Scientist: The target is a nucleotidyltransferase from Bacteroidota: MELVERNRDQLIELCVNHKVGQLYIFGSALTNQFNESSDMDFLVQFGRIDLLEYFDNYMDFKEQLETLFGRSVDLIENQAIKNPIFRRVIDREKQLIYERKSA

The starting design is a 78-residue minibinder: QNIFERIKEFIRTHKKYGSPEQLEVYDQIEKKADEEEKKFEEYDDEEELEIVKILLAAAILAALDGDLDKALKILESI

The two are predicted to dock like this:
């Protein structure tokens, strides 16, 4: 969470530019075992995106998160977690770090 | 990295958290993406490529939502 707060302004800009509706962090970044070699795990809900641009938008967002935080990133669509064990665990531990305000 | 490689990377990432039924549909989408990639290596039709990109994205988004019948119908249209 300190790493997220330190980069808050740039994170917000990336989320706006990539049509993010909501972004959560989960996994090791929320634990005291997090270190310089740890990956970061993000859960995302995009707003409306042109389907032609969807994968380029997704991958560019992931790559820019990697650049911003200086480490590998897993970027997971929120609705894709259909395994019930993972759904329950991730919903319990996840923390909201960005939410688009309604227009 | 081309669009088909991005699609396959996307699928591999999301399979980690999917249900068994989703995984089967993701495999079919990946197979279709491989088939389309081979076609576009031989013949580069930009208009058809845009259509295939849209349909693959639509199929994947349906699969993410768990609407697996919709995902498969979209794949059949490719």
């Amino acid at each position: 969470m300190e790493l997220v707060e330190r980069n808050r302004d740039q994170l917000i800009e990336l989320c706006v530019n990539h049509k993010v509706g909501q972004l959560y962090i989960f996994g090791s970044a929320l634990t005291n075992q997090f270190n310089e070699s740890s990956d970061m795990d993000f859960l995302v809900q995009f707003g409306r995106i042109d389907l032609l641009e969807y994968f380029d938008n997704y991958m560019d967002f992931k790559e820019q998160l990697e650049t911003l935080f200086g480490r590998s990133v897993d970027l997971i669509e929120n609705q894709a977690i259909k395994n019930p064990i993972f759904r329950r665990v991730i919903d319990r531990e996840k923390q909201l770090i960005y939410e688009r305000k309604s227009a | 990295q081309n669009i088909f490689e991005r699609i396959k990377e996307f699928i591999r990432t999301h399979k980690k958290y999917g249900s068994p039924e989703q995984l089967e549909v993701y495999d079919q989408i990946e197979k279709k993406a491989d088939e389309e990639e081979k076609k576009f290596e031989e013949y580069d039709d930009e208009e058809e490529l845009e259509i295939v990109k849209i349909l693959l994205a639509a199929a994947i988004l349906a699969a993410l939502d768990g609407d697996l019948d919709k995902a498969l119908k979209i794949l059949e249209s490719i």

Where do they meet?

Colleague: Every structure and outcome here is predicted by a model, and none is measured. The binder's first and third helices cover a hydrophobic patch made of target Leu51, Leu52, Tyr54, Phe55, Tyr58 and Met59. Binder His14 and Tyr17 lie against a neighbouring stretch, from target Ile76 to Ile90. Binder Arg6, Glu9 and Lys16 add salt bridges.

Scientist: What does Glu9Asp+Ile54Arg do?

Colleague: Predicted affinity is much lower. The shorter Asp9 loses Glu9's contact with target Met59 and its salt bridge to Lys62. Arg54 pairs with target Asp50, but puts a charged side chain against Leu51 and Leu52, where isoleucine offered a hydrophobic one. Either change could be responsible.

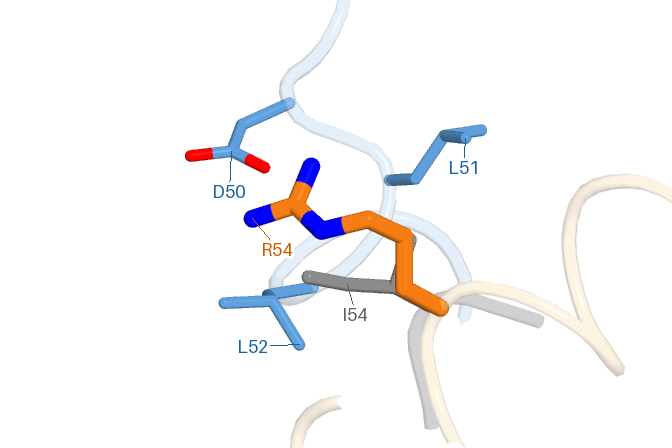
Ile54Arg beside target Asp50, Leu51 and Leu52, with the old side chain gray, the new one orange and target residues blue. Each close-up shows one of several predicted models, with close polar atoms joined by dashes; some don't hold up in repeat predictions, and the text doesn't count them.

Scientist: And Ala57Val, in the third helix?

Colleague: It lowers predicted affinity. Valine still touches target Leu51 and Phe55, but binder Glu50, Lys53 and Ile54 each lose a contact with the target's leucines. The branched side chain may nudge the helix away.

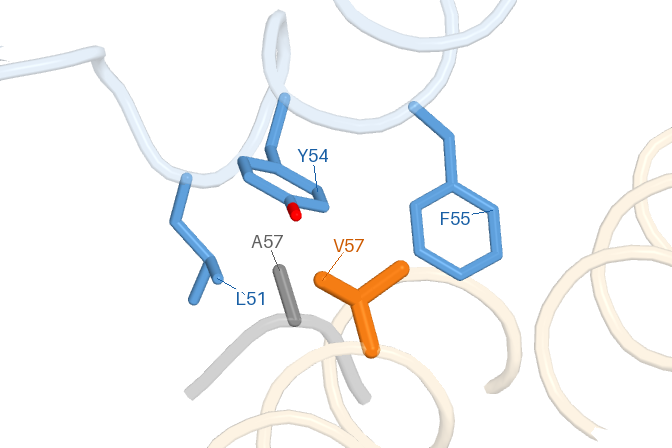
Ala57Val with target Leu51, Tyr54 and Phe55.

Scientist: What about Phe10Tyr, in the first helix?

Colleague: Predicted affinity is lower. The ring keeps its packing and the hydroxyl adds hydrogen bonds to target Tyr54 and Glu77, but binder Ser19 and Asp65 lose contacts with target Lys82, and binder Leu64 with Glu77. Accommodating the hydroxyl seems to cost more than it returns.

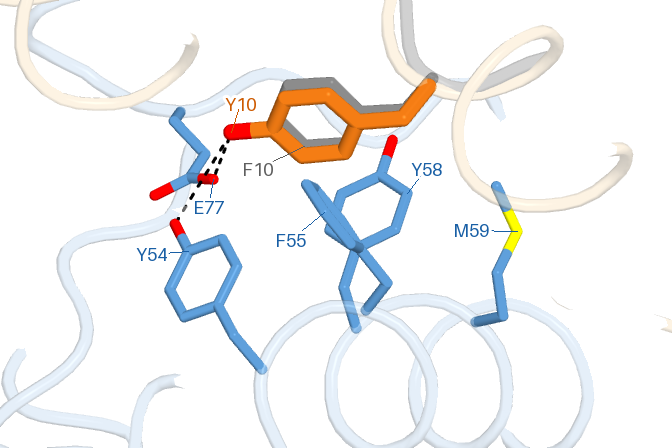
Phe10Tyr among target Tyr54, Phe55, Tyr58 and Glu77.

Scientist: How does Gln22Asn+Ile60Leu fare?

Colleague: This variant has lower predicted affinity. The two positions keep their respective target partners, Lys82 and Phe55, while other contacts go, including binder Lys16's salt bridge to target Asp74. The changes' effects cannot be separated.

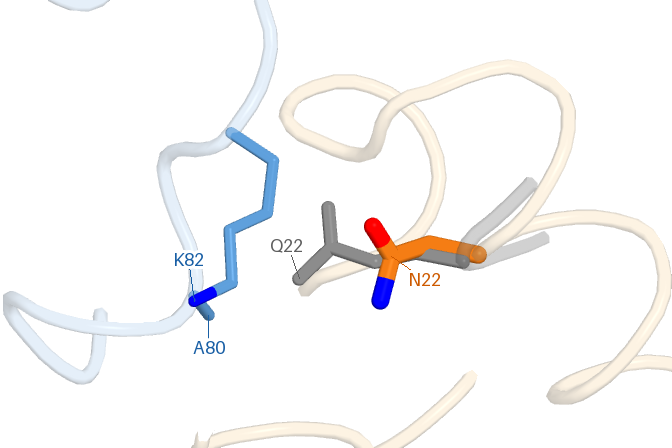
Gln22Asn near target Ala80 and Lys82.

Scientist: And Phe10Val+Ala57Leu?

Colleague: Predicted affinity is about unchanged. Val10 keeps target Phe55 and Tyr58 but no longer reaches Tyr54 or Glu77, and Leu57 stays on target Leu51 and Phe55. Both positions touch Phe55, so shrinking one may make room for enlarging the other.

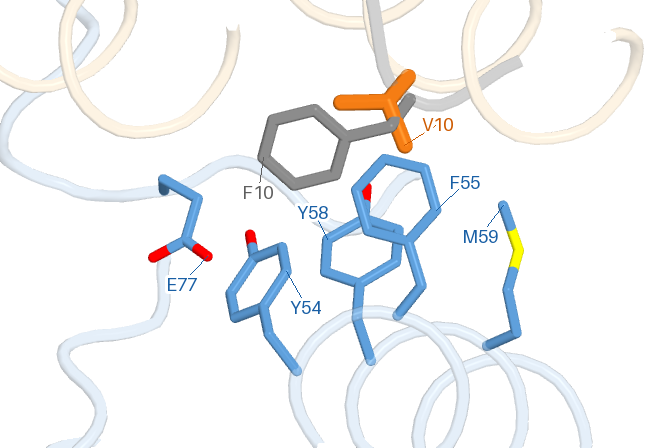
Phe10Val with target Tyr54, Phe55, Tyr58 and Glu77.

Scientist: What happens with Arg6Asn+Tyr17Ala?

Colleague: Predicted affinity is far lower. Asn6 gives up arginine's salt bridges to target Asp56 and Glu63. Ala17 keeps the backbone hydrogen bonds to target Lys82 and Asn83, but without the ring it misses Ile76 and Ile90, probably leaving that hydrophobic pocket underfilled.

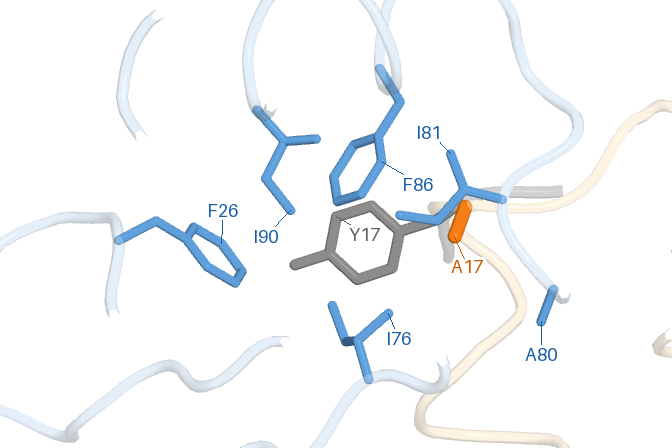
Tyr17Ala facing target Ile76, Ile81, Phe86 and Ile90.

Scientist: And Phe10Trp+Leu64Phe?

Colleague: The pair lowers predicted affinity. Trp10 hydrogen-bonds to target Tyr54 and Glu77, and Phe64 adds target Gln79, yet binder Glu50, Lys53 and Ile54 lose contacts with the target's leucines. The added bulk may shift the third helix.

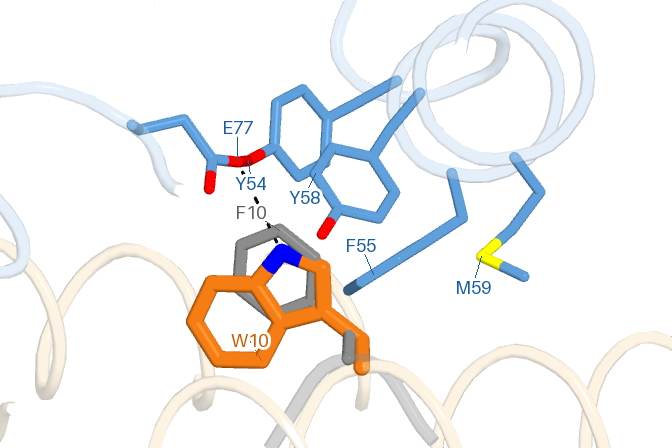
Phe10Trp among target Tyr54, Phe55, Tyr58 and Glu77.

Scientist: What does His14Trp give?

Colleague: Much lower predicted affinity. Histidine nestles among target Tyr58, Ile76, Glu77 and Ala80 and hydrogen-bonds to Glu77's backbone. Tryptophan is plausibly too large, but the variant cannot be placed reliably on the target, so its contacts are unknown.

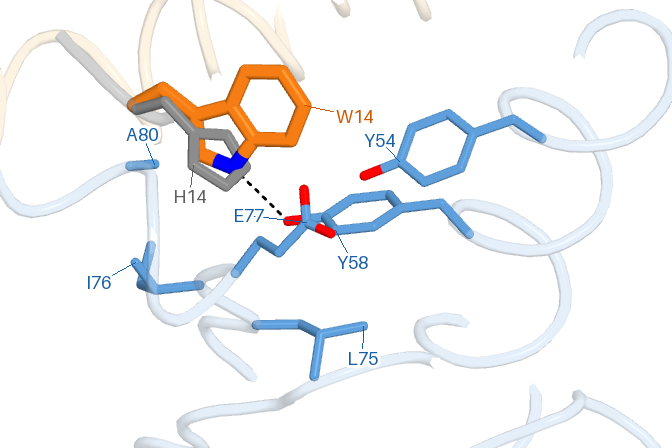
His14Trp with target Tyr58, Ile76, Glu77 and Ala80.

Scientist: How about Arg6Asn+Leu64Asp?

Colleague: Predicted affinity holds about level. Asn6 trades the salt bridges for a hydrogen bond to target Asp56, and Asp64 puts a like charge beside target Glu77, where leucine packed. Since Asn6 is tolerated here, Tyr17Ala is the likelier cause of the earlier large drop.

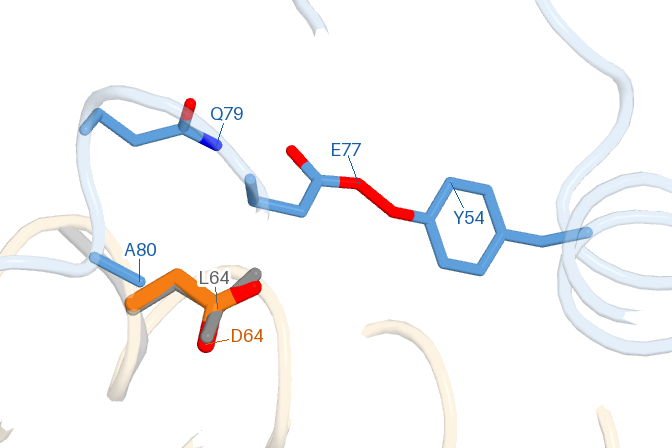
Leu64Asp near target Glu77, Gln79 and Ala80.

Scientist: And Arg6Tyr?

Colleague: There is no real difference in predicted affinity. Tyrosine lies against target Phe55, Asp56 and Met59, and that packing may offset the lost salt bridges.

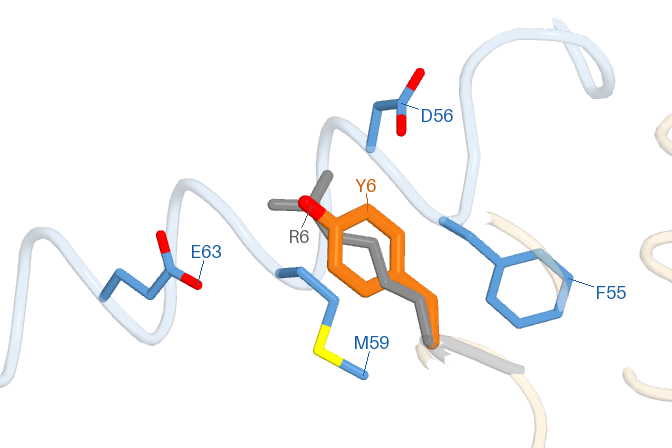
Arg6Tyr with target Phe55, Asp56, Met59 and Glu63.

Scientist: What about Phe10Asn+Ser19Thr?

Colleague: Predicted affinity is higher, and this variant replaces the starting design as the parent. Asn10 keeps target Phe55 and Tyr58 and hydrogen-bonds to Tyr54. Thr19, in a loop, touches target Lys82 as serine did. Binder Leu56 now reaches target Phe55 and binder Ala57 reaches Tyr54, so removing the ring may let the third helix settle closer, though neither change is seen alone.

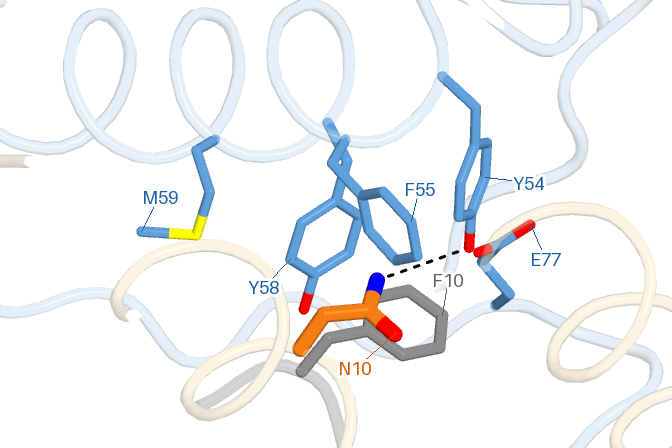
Phe10Asn among target Tyr54, Phe55, Tyr58 and Glu77.

Scientist: On that parent, what does Glu9Ser+Leu56Ile do?

Colleague: It gives lower predicted affinity. Ser9 still touches target Met59 and Ile56 still touches target Phe55, while binder Asp65 loses its backbone hydrogen bond to target Lys82. The contacts offer little explanation.

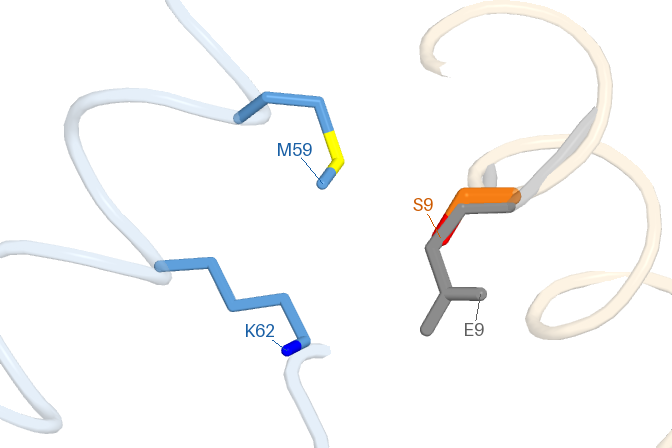
Glu9Ser beside target Met59 and Lys62.

Scientist: And Asn10Phe+Ala57Val?

Colleague: Predicted affinity is lower. Phe10 replaces the hydrogen bond to target Tyr54 with packing, Val57 loses target Leu51, and binder Glu50 and Lys53 leave target Leu52. This resembles Ala57Val alone, so the ring's share is unclear.

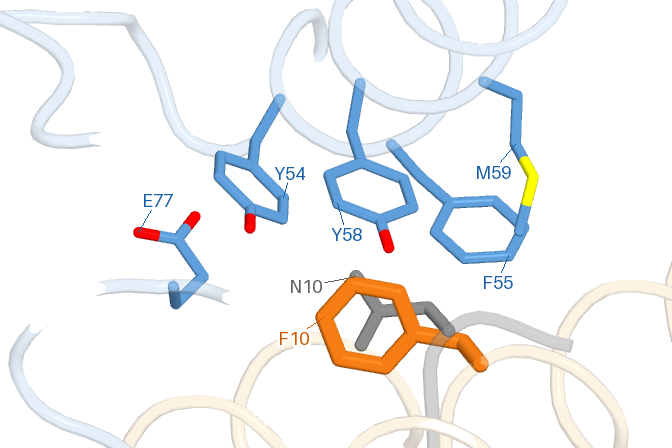
Asn10Phe with target Tyr54, Phe55 and Tyr58.

Scientist: How does Ile54Leu fare?

Colleague: Its predicted affinity is far lower. Leucine still meets target Leu51 and Leu52, but binder Glu50, Leu56 and Ala57 lose target Leu52, Phe55 and Tyr54, respectively. The side chains differ only in branching, which suggests that shape here governs how the helix sits.

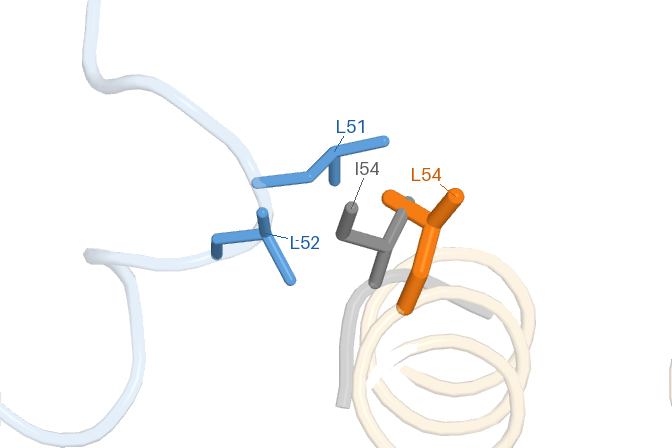
Ile54Leu against target Leu51 and Leu52.

Scientist: And Asn10Trp?

Colleague: That lowers predicted affinity. Tryptophan also hydrogen-bonds to target Tyr54 and packs more widely, but binder Leu56 leaves target Phe55, and binder Arg6 loses salt bridges to target Asp60 and Glu63. A large ring here again appears to disturb contacts elsewhere.

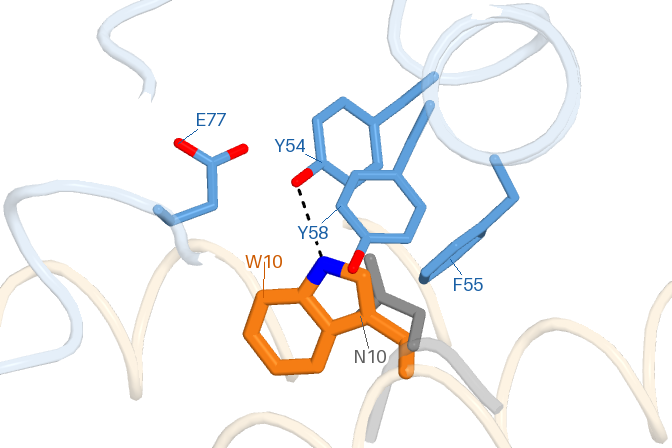
Asn10Trp among target Tyr54, Phe55, Tyr58 and Glu77.

Scientist: What happens with Ala63Leu, in the third helix?

Colleague: Predicted affinity is higher, making this the new parent. Alanine had no lasting target contact and leucine only grazes target Lys82, so the benefit is probably indirect. Binder Ile60 gains target Tyr54, and binder Leu61 gains target Leu51. The backbone hydrogen bond to Lys82 passes from binder Asp65 to Leu64, and binder Asn10 loses its bond to Tyr54.

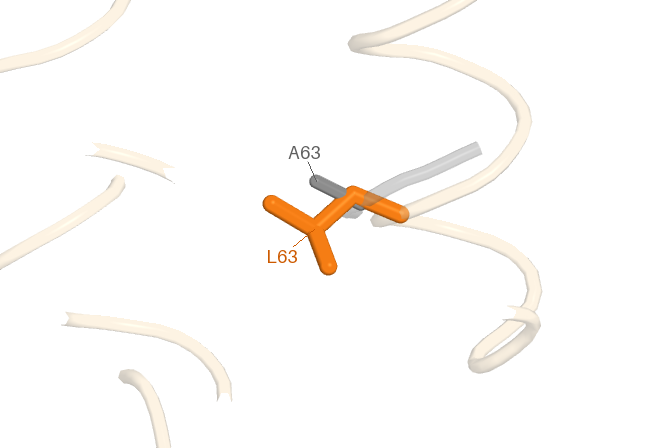
Ala63Leu, with no target residue near enough to be drawn.

Scientist: What about Ala57Val+Asp65Asn?

Colleague: Predicted affinity is much lower. Val57 keeps target Phe55 but loses Leu51 and Tyr54. Asn65 only brushes target Gln79, to which aspartate hydrogen-bonded, and binder Arg6 loses salt bridges to target Asp56 and Asp60.

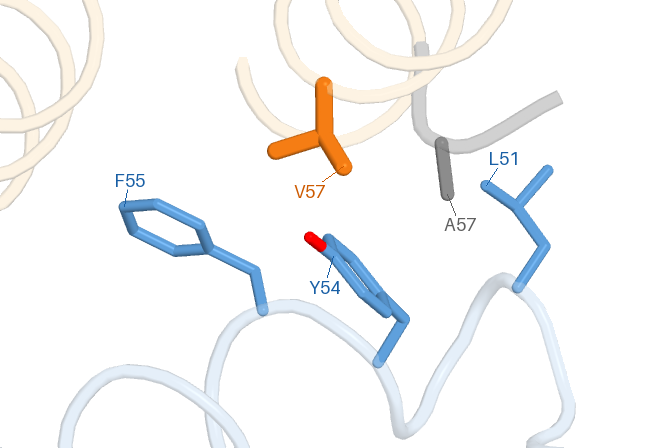
Ala57Val beside target Leu51, Tyr54 and Phe55.

Scientist: And Ala57Val alone on this parent?

Colleague: Again predicted affinity is much lower. Binder positions 57 and 6 suffer the same losses, so valine is enough to cause the drop without Asp65Asn.

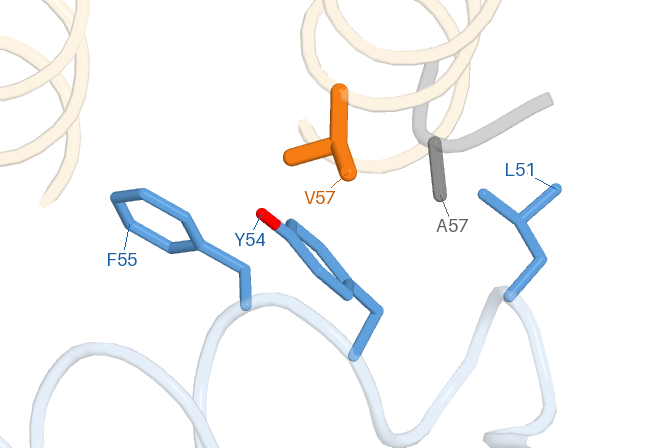
Ala57Val facing target Leu51, Tyr54 and Phe55.

Scientist: What does Asn10Met+Glu42Gly do?

Colleague: It leaves predicted affinity about the same, and the parent stays. Flexible Met10 keeps target Phe55 and Tyr58 and adds Tyr54. Binder position 42, in the second helix, has no stable target contact before or after.

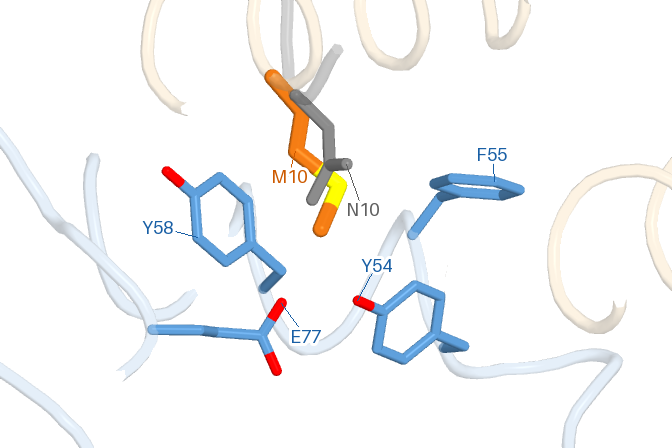
Asn10Met with target Tyr54, Phe55, Tyr58 and Glu77.

Scientist: Which design comes out best overall?

Colleague: The one carrying Phe10Asn+Ser19Thr+Ala63Leu, with higher predicted affinity than the start and a confidently modelled interface: QNIFERIKENIRTHKKYGTPEQLEVYDQIEKKADEEEKKFEEYDDEEELEIVKILLAAAILALLDGDLDKALKILESI

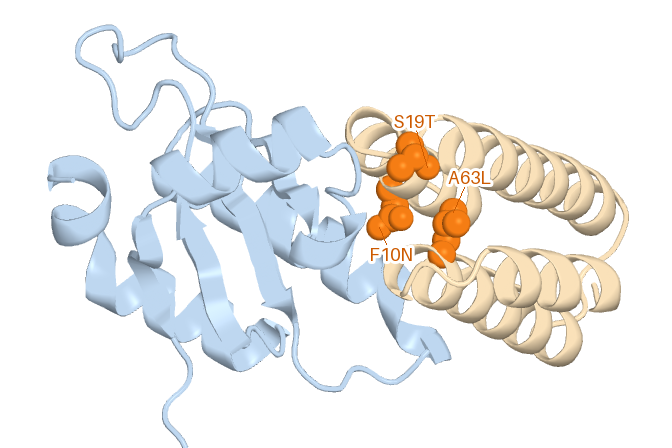
The whole final complex, with the target pale blue, the binder pale orange and side chains that differ from the start as orange spheres.

Scientist: So what does this target want from a binder?

Colleague: The predictions favor a third helix fitted closely over target Leu51, Leu52, Tyr54 and Phe55. That means isoleucine at binder position 54 and alanine at 57, with Leu56, Ile60 and Leu61 alongside and Leu63 apparently helping indirectly. On the first helix, they favor keeping His14 in its niche and Tyr17's ring in the hydrophobic pocket. Position 10 does well with asparagine, in company with Thr19, and seems to accept methionine, while position 6 tolerates losing its charge.

They argue against valine at 57, leucine and probably arginine at 54, tryptophan at 14, and tyrosine or tryptophan at 10. A side chain that gains contacts of its own can still lower predicted affinity when other positions lose theirs.